# Shaping a nanobody against an anti-sigma factor antagonist

The target is an anti-sigma factor antagonist from Streptomycetaceae.

Target sequence: MFSVEVRQEERGTVLVLRGELDFDSAVQLDEAGHRGPGAAASGPVVVDLAALTFCDSSGISALLRLYRDLSAQGRALRLAAVPPTVRRLFTLTGLDQIFTVHADVHEALAAAPAGPDTAPGAGAPAPQNRKESA

Starting nanobody, numbered sequentially along the chain: QVQLQESGGGLVQPGGSLRLSCAASGFLDDDLILSWVRQAPGEGREWVSYILPVIGKTYYARSVKGRFTIARDNVKNTLYLLMDSLKSDDTAVYYCARNTIRVGRGIIISHWGQGTQVTVSS

The two are predicted to dock like this:
Amino acid sequence: MFSVEVRQEERGTVLVLRGELDFDSAVQLDEAGHRGPGAAASGPVVVDLAALTFCDSSGISALLRLYRDLSAQGRALRLAAVPPTVRRLFTLTGLDQIFTVHADVHEALAAAPAGPDTAPGAGAPAPQNRKESA
Amino acid sequence: QVQLQESGGGLVQPGGSLRLSCAASGFLDDDLILSWVRQAPGEGREWVSYILPVIGKTYYARSVKGRFTIARDNVKNTLYLLMDSLKSDDTAVYYCARNTIRVGRGIIISHWGQGTQVTVSS
Repeated sequence: MFSVEVRQEERGTVLVLRGELDFDSAVQLDEAGHRGPGAAASGPVVVDLAALTFCDSSGISALLRLYRDLSAQGRALRLAAVPPTVRRLFTLTGLDQIFTVHADVHEALAAAPAGPDTAPGAGAPAPQNRKESA
Repeated sequence: QVQLQESGGGLVQPGGSLRLSCAASGFLDDDLILSWVRQAPGEGREWVSYILPVIGKTYYARSVKGRFTIARDNVKNTLYLLMDSLKSDDTAVYYCARNTIRVGRGIIISHWGQGTQVTVSS
């Protein structure tokens, strides 16, 4: 069972994810990302991943769509409490250069706006992993 | 099974250019990673380039960075590899591929096409 709870906070919007984010559940995150922050709302959107039990490539794609859509609105996406297994997926895909990650929601809401100067270093290396598989 | 069809290979002189195309159904925004790989005669397959199609972020192997460009056309559902300043070392069969993540294994190729031959010779 997957769920997204939307919490409006003074300093931003929090999307609390629970369960498995995958091919079947990704649409629920997409829908929450459009409805939850509201068209008139401002401030960062924080995704709380503390209760996420599974995430695959479809789940990562959904987080990227949310990032893209918020960036188009000039809003930051911040991730909080990313499980170690999901952090490993970010490293493998080079997404640790894209996503701003915090230890918890409180820290994510308190953080200064992420600008070009606070983004991961320019010229981040290409993911080196596979030359190929046959 | 997803069908991938590469095209655009051929014989070209050093310094020349080619554009490879890969047509596929179901390529749209549901893939996390799309890539080009190549295999030279007597060698293993070598990663060339990949794109994260949702955000358009691209990555290149050191040997091709600055010379090759990966691009996607969502309307035509097509992946491209634009190759400039070709060298004899670029001679290989080029494959487009869909990638997935396997825990413990990293990024792996889930599907690839039949390949298209690129030959750089004077």

All structures and binding outcomes here come from computation, not measurement.

## CDR2 and its neighbours in CDR3

The first mutant changes binder valine 54 to isoleucine and isoleucine 108 to threonine. Val54, in CDR2, rests against the target's helical Leu64, Arg65 and Arg68, while Ile108, in CDR3, grazes target Arg130. The result is a predicted gain, and both swaps enter the baseline, the best design so far. Ile54 also reaches target Ser61, Thr108 has no lasting contact, and a shifted pose lets binder Tyr59 hydrogen-bond to the backbone of target Gly94. The extra carbon may fit the helix better, but either swap could be responsible.

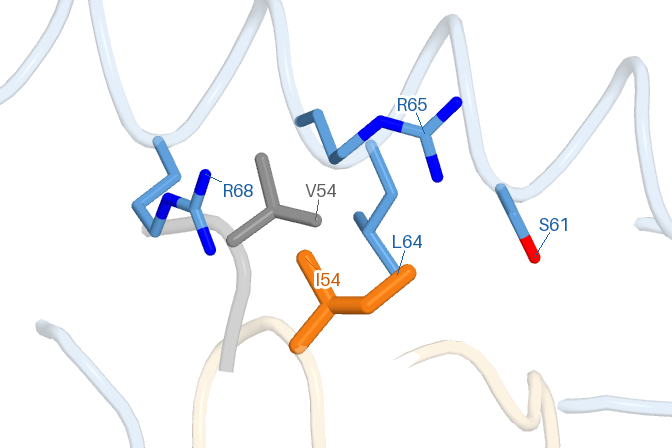
Valine 54 (gray) to isoleucine (orange), with target Ser61, Leu64, Arg65 and Arg68 in blue. Dashes in these pictures mark polar contacts in a single prediction; the text goes by what most predictions agree on, which may be fewer bonds.

Next come lysine 57 to tryptophan and valine 103 to tyrosine. Lys57 lies against target Ile98, and Val103 against target Thr85. By the model, this mutant is far less likely to bind, so the baseline stands. No reliable pose emerges; one or both aromatic rings may be too bulky.

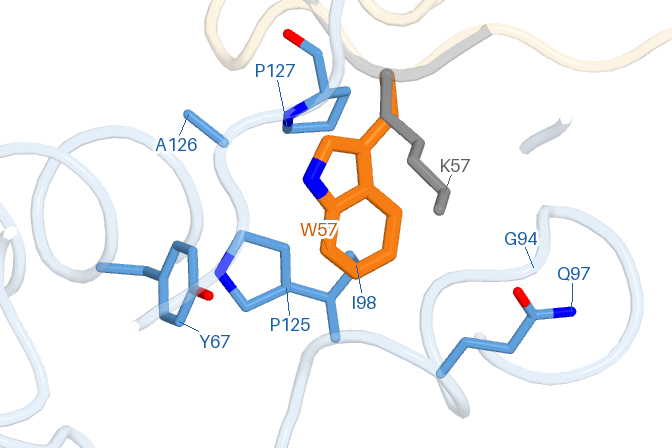
Lysine 57 to tryptophan, near target Tyr67, Gly94, Gln97 and Ile98.

Isoleucine 51 to phenylalanine is paired with isoleucine 107 to valine. Ile51 has no regular target partner, whereas Ile107 touches target Thr93. The predicted loss is large, and neither swap is kept. The model cannot place the mutant with confidence. Phe51 might disturb the support for CDR2, but the contacts cannot tell us.

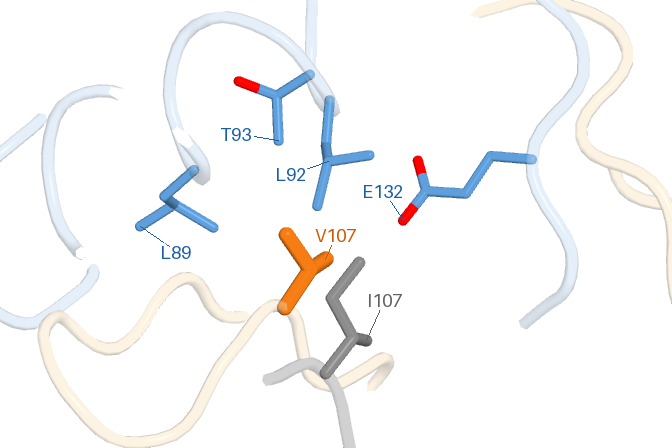
Isoleucine 107 to valine, with target Leu89, Leu92, Thr93 and Glu132.

Another mutant returns isoleucine 54 to valine and changes glycine 56 to threonine. Ile54 covers the target helix from Ser61 to Arg68, while Gly56 makes no consistent contact. The modelled interaction gets much weaker, and the pair is dropped. The pose becomes uncertain. Since the starting design forms an interface with Val54, suspicion falls partly on position 56, where glycine may allow a turn that threonine resists.

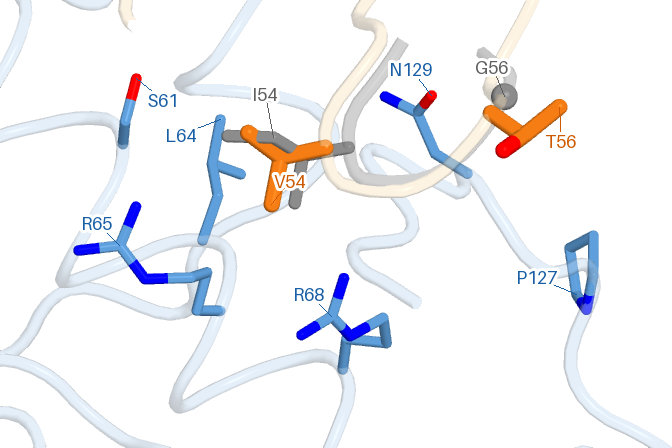
Isoleucine 54 to valine and glycine 56 to threonine, near target Ser61, Leu64, Arg65 and Arg68.

Isoleucine 54 to tyrosine, with lysine 57 to asparagine, alters the same helix contact and the one with target Ile98. A large predicted loss leaves the baseline in place. There is no dependable pose to inspect. Tyrosine may crowd the helix, or asparagine may lack the hydrocarbon stretch that lysine offers Ile98.

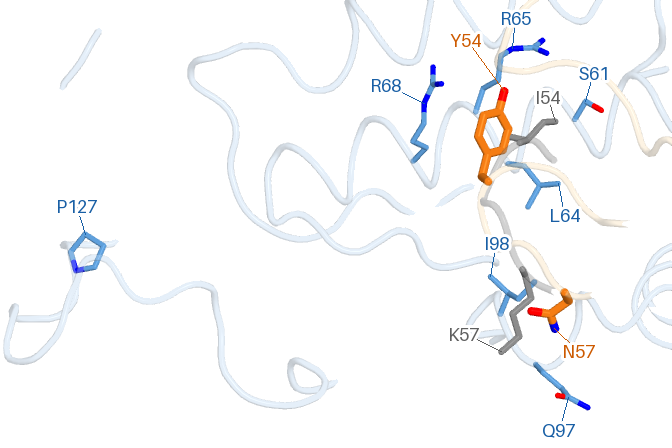
Isoleucine 54 to tyrosine and lysine 57 to asparagine, near target Leu64, Arg65, Arg68 and Ile98.

Also in CDR2, isoleucine 55 to leucine accompanies tyrosine 59 to asparagine. Ile55 touches target Leu64 and Ile98; Tyr59 rests on target Gly94 and bonds to its backbone. Binding becomes much less likely, by the model, and both swaps are discarded. No convincing complex forms. Asparagine may be too short to replace tyrosine, and leucine's different branching may fit poorly.

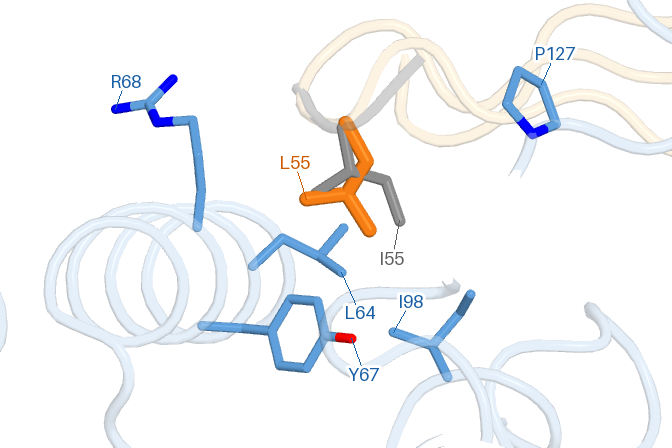
Isoleucine 55 to leucine, near target Leu64, Tyr67, Arg68 and Ile98.

## Around target Ser57 and Gly94

Threonine 100 to serine removes a methyl group from a CDR3 residue that hydrogen-bonds to target Ser57. The modelled interaction gets stronger, making this the baseline. Ser100 only brushes Ser57, but the pose shifts. The backbone of binder Ile101 now makes two hydrogen bonds with Ser57, one to its backbone, and Ile101 also meets target Ile60. Losing the methyl probably lets the loop settle into this pairing.

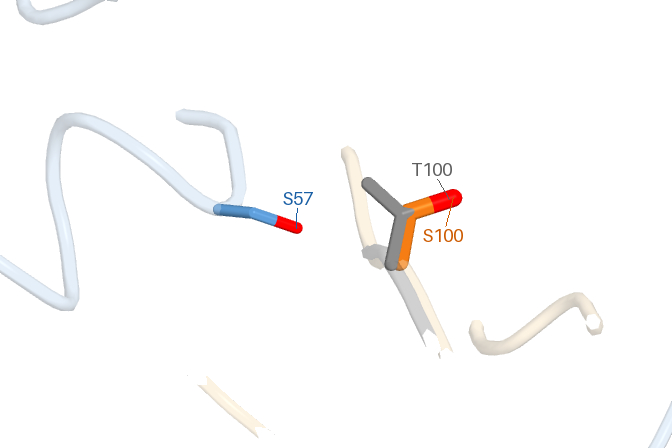
Threonine 100 to serine, beside target Ser57.

Tyrosine 59 to tryptophan replaces a ring that touches target Gly94 and Ala124 and bonds to the Gly94 backbone. This gives a predicted loss, so tyrosine stays. Trp59 finds no stable partner, and binder Ile55 loses contact with target Tyr67. The site seems to suit tyrosine's shape and hydroxyl better than a larger ring.

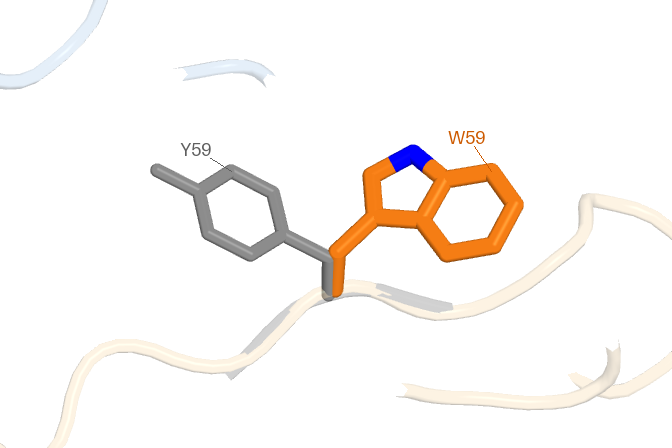
Tyrosine 59 to tryptophan, with no target residue near enough to draw.

The next mutant combines tyrosine 50 to serine with asparagine 99 to histidine. Tyr50 touches target Thr93 and Pro127 and bonds to the Thr93 backbone; Asn99 has no persistent contact. The model makes binding far less likely, and the baseline holds. Ser50 keeps the hydrogen bond and His99 reaches Thr93, but the binder shifts, and its Leu32 leaves target Ser57 and Ile60. The new contacts apparently cannot repay the lost packing, though neither swap is tested alone.

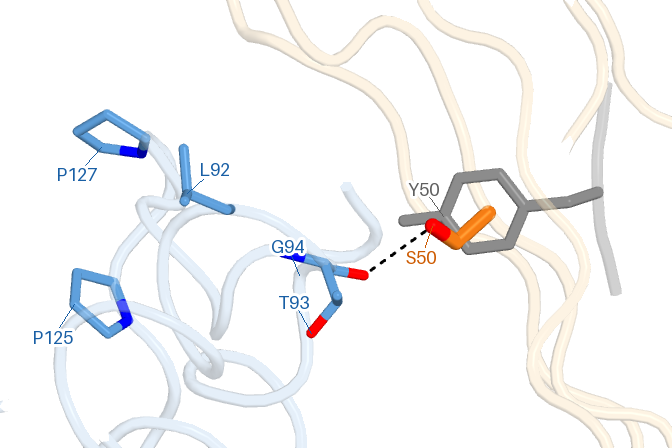
Tyrosine 50 to serine, near target Leu92, Thr93, Gly94 and Pro127.

Lysine 57 to phenylalanine changes the CDR2 contact with target Ile98 on its own. The modelled interaction weakens, and lysine is retained. Phe57 keeps Ile98 and adds target Pro120, Gly121 and Ala124. However, binder Tyr50 loses its hydrogen bond, and binder Ile54 and Ile55 lose target Arg68 and Tyr67, respectively. Accommodating the ring probably unsettles more useful contacts.

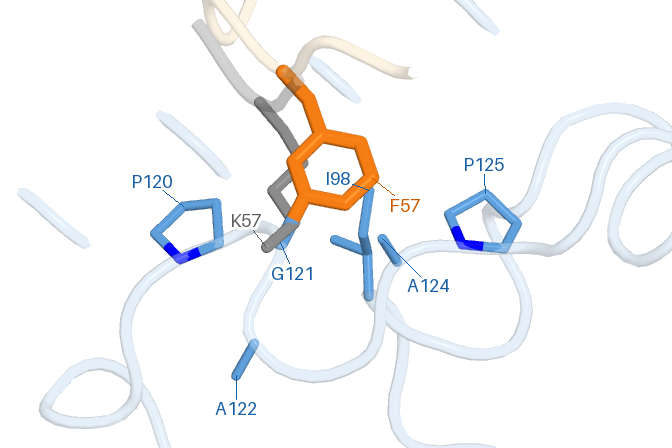
Lysine 57 to phenylalanine, near target Ile98, Pro120, Gly121 and Ala124.

## CDR3 and the flanking loops

Isoleucine 107 to leucine moves a branch in a side chain lying against target Leu92 and Gln128. The mutant is more likely to bind, by the model, and becomes the baseline. Leu107 only skims target Leu92, Arg130 and Glu132. Framework Trp47 gains target Arg130, while binder Ile101 loses target Ile60 and Thr93. These contacts do not readily explain the gain.

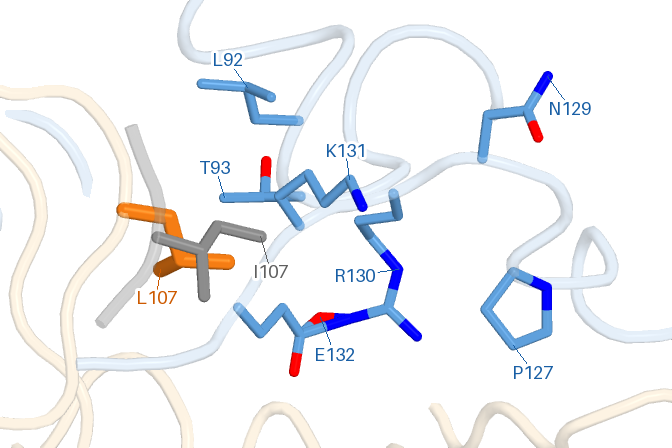
Isoleucine 107 to leucine, near target Leu92, Thr93, Arg130 and Glu132.

Valine 103 to leucine comes with threonine 108 to asparagine. Val103 pairs backbone to backbone with target Cys55 and touches that residue, Thr85 and Leu89; Thr108 has no steady partner. The outcome is a large predicted loss, and neither swap survives. In a shifted pose, Leu103 touches target Phe54 and Thr85 but lacks the Cys55 bond, and Asn108 grazes target Ser133. Binder Ile101 also loses a bond to target Ser57. The longer leucine may push the backbones apart, though Asn108 could contribute.

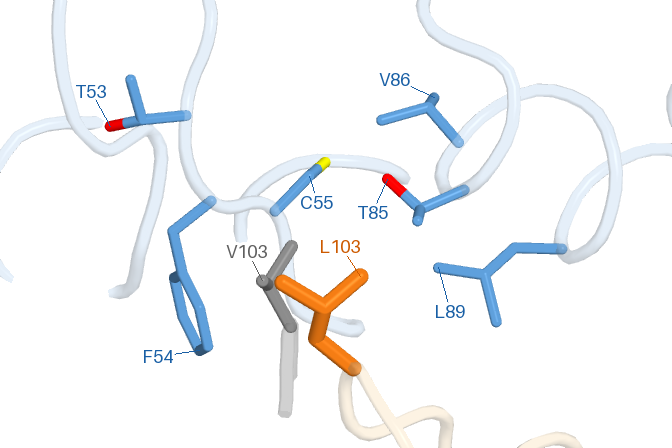
Valine 103 to leucine, near target Phe54, Cys55, Thr85 and Leu89.

In CDR1, leucine 32 to threonine changes a residue seated on target Ser57 and Ile60. The modelled interaction gets far weaker, so leucine remains. No trustworthy pose is found. This single swap suggests that a short, polar side chain cannot replace leucine's hydrophobic cover of the helix.

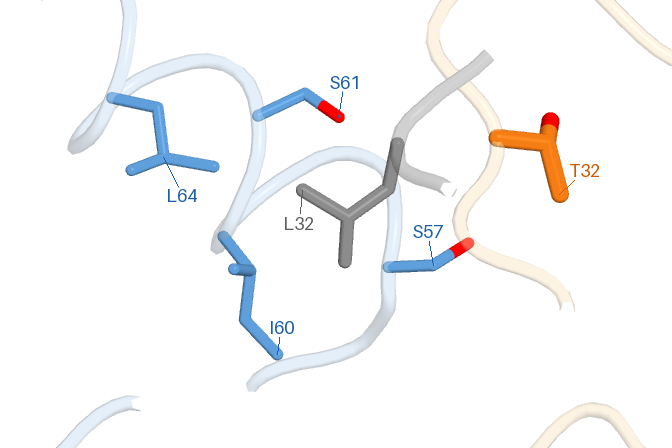
Leucine 32 to threonine, with target Ser57, Ile60, Ser61 and Leu64.

Glycine 106 to alanine adds a methyl where CDR3 lightly meets target Leu89 and Leu92. By the model, binding is much less likely, and the swap is dropped. Ala106 still brushes Leu92, but binder Lys57 loses target Ile98 and binder Tyr59 loses its bond to target Gly94. Such distant effects suggest that glycine permits a loop shape or close approach on which the wider interface depends.

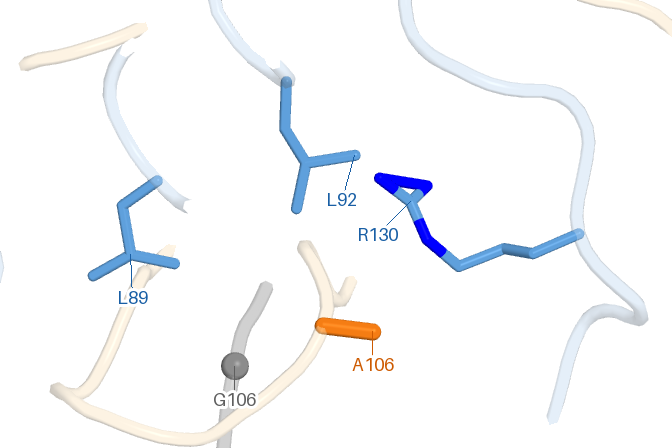
Glycine 106 to alanine, with target Leu89, Leu92 and Arg130.

Threonine 58 to alanine trims a CDR2 residue that just reaches target Ala124. The prediction is essentially unchanged, and the baseline keeps threonine. Ala58 has no lasting contact, and binder Trp47 loses target Arg130. Neither lost contact appears to matter much.

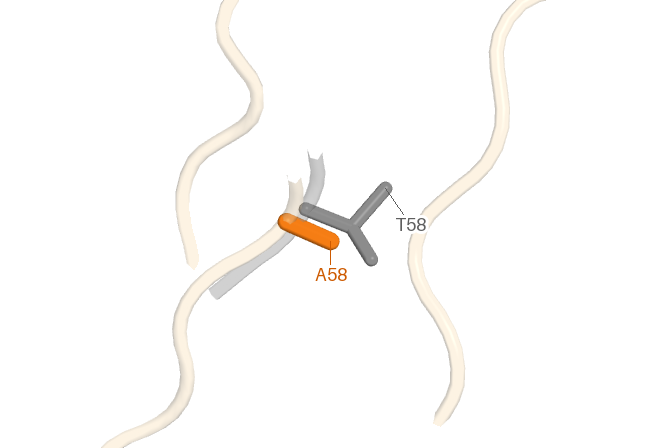
Threonine 58 to alanine, with no target residue within drawing range.

Aspartate 31 to glutamate is combined with isoleucine 109 to leucine. Asp31 skims target Ser61, and Ile109 lies on the target's terminal Ser133 and Ala134. A large predicted loss follows, and the pair is set aside. Glu31 still skims Ser61, while Leu109 moves to target Glu132. Binder Arg102 loses target Phe54 and Asp56, and binder Tyr59 no longer rests on target Gly94. These indirect losses may explain the result, but cannot be assigned to one swap.

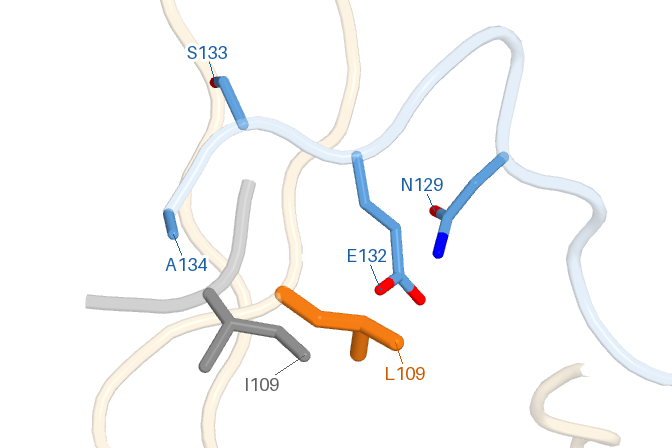
Isoleucine 109 to leucine, with target Asn129, Glu132, Ser133 and Ala134.

Isoleucine 101 to valine and isoleucine 109 to valine shorten two CDR3 side chains. Ile101 bonds to target Ser57 and touches it, Leu89 and Leu92; Ile109 meets target Ser133 and Ala134. Together they bring a predicted gain and join the baseline. Val101 keeps both hydrogen bonds and its packing with Ser57 and Leu89, while Val109 only grazes target Glu132. Smaller side chains that retain beta branching may seat the loop more easily, though the contacts show no clear cause.

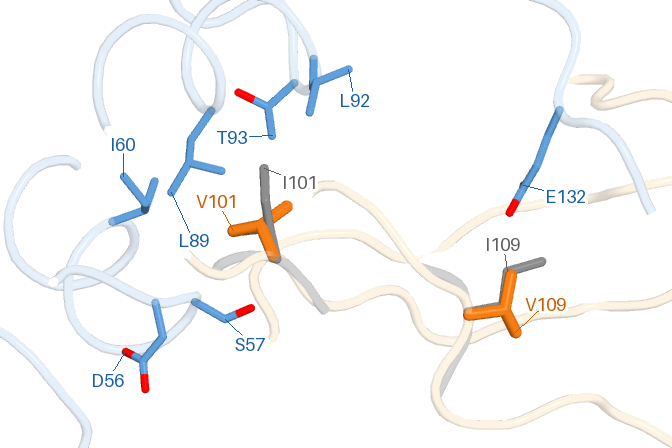
Isoleucines 101 and 109 to valine, near target Ser57, Leu89, Leu92 and Glu132.

Lysine 57 to isoleucine removes the charge from the CDR2 residue touching target Ile98. The modelled interaction stays about level, so the swap is not adopted. Ile57 keeps that contact, although binder Ile55 loses its own with Ile98. The positive charge therefore seems dispensable.

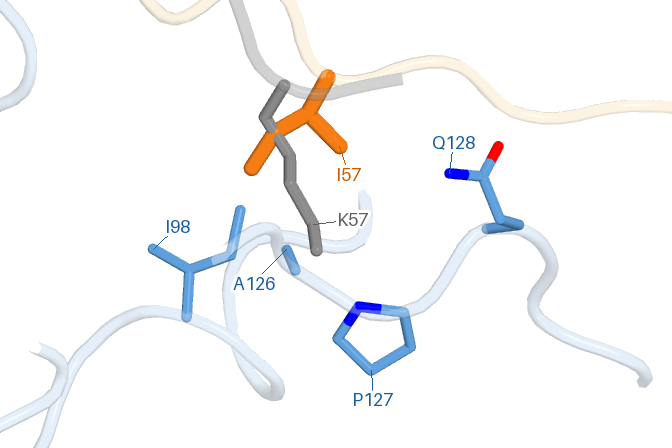
Lysine 57 to isoleucine, with target Ile98, Ala126, Pro127 and Gln128.

## The interface as a whole

The best design carries valine 54 to isoleucine, threonine 100 to serine, isoleucine 101 to valine, isoleucine 107 to leucine, isoleucine 108 to threonine and isoleucine 109 to valine. By the model, it is far more likely to bind than the starting nanobody, and its interface is predicted with confidence.

Final sequence: QVQLQESGGGLVQPGGSLRLSCAASGFLDDDLILSWVRQAPGEGREWVSYILPIIGKTYYARSVKGRFTIARDNVKNTLYLLMDSLKSDDTAVYYCARNSVRVGRGLTVSHWGQGTQVTVSS

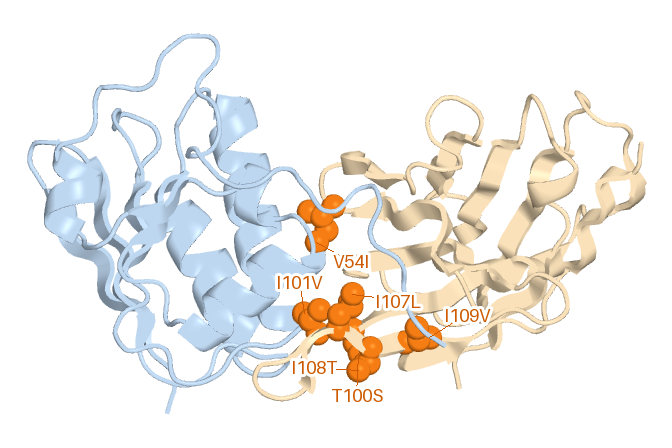
The final complex, with the target pale blue, the binder pale orange and the side chains that differ from the start as orange spheres.

The predictions favor a compact CDR3 whose backbone pairs with target Cys55 and Ser57. That means serine at binder position 100, small branched side chains at 101 and 103, glycine at 106 and leucine at 107, with Arg102 lying against target Phe54 and Asp56.

They also favor aliphatic cover of the target helix from Ser57 to Arg68, supplied by binder Leu32, Ile54 and Ile55. Binder Tyr50 and Tyr59 combine packing with hydrogen bonds to the backbone of target Thr93 and Gly94, and binder position 57 accepts lysine or isoleucine against target Ile98.

The clearest things to avoid in the binder, each a predicted loss on its own, are threonine at 32, phenylalanine at 57, tryptophan at 59 and alanine at 106. Larger residues at 54 and 103 also look unfavorable, though that evidence comes only from paired swaps. Overall, the model favors preserving backbone hydrogen bonds and close packing over adding bulk to reach new contacts.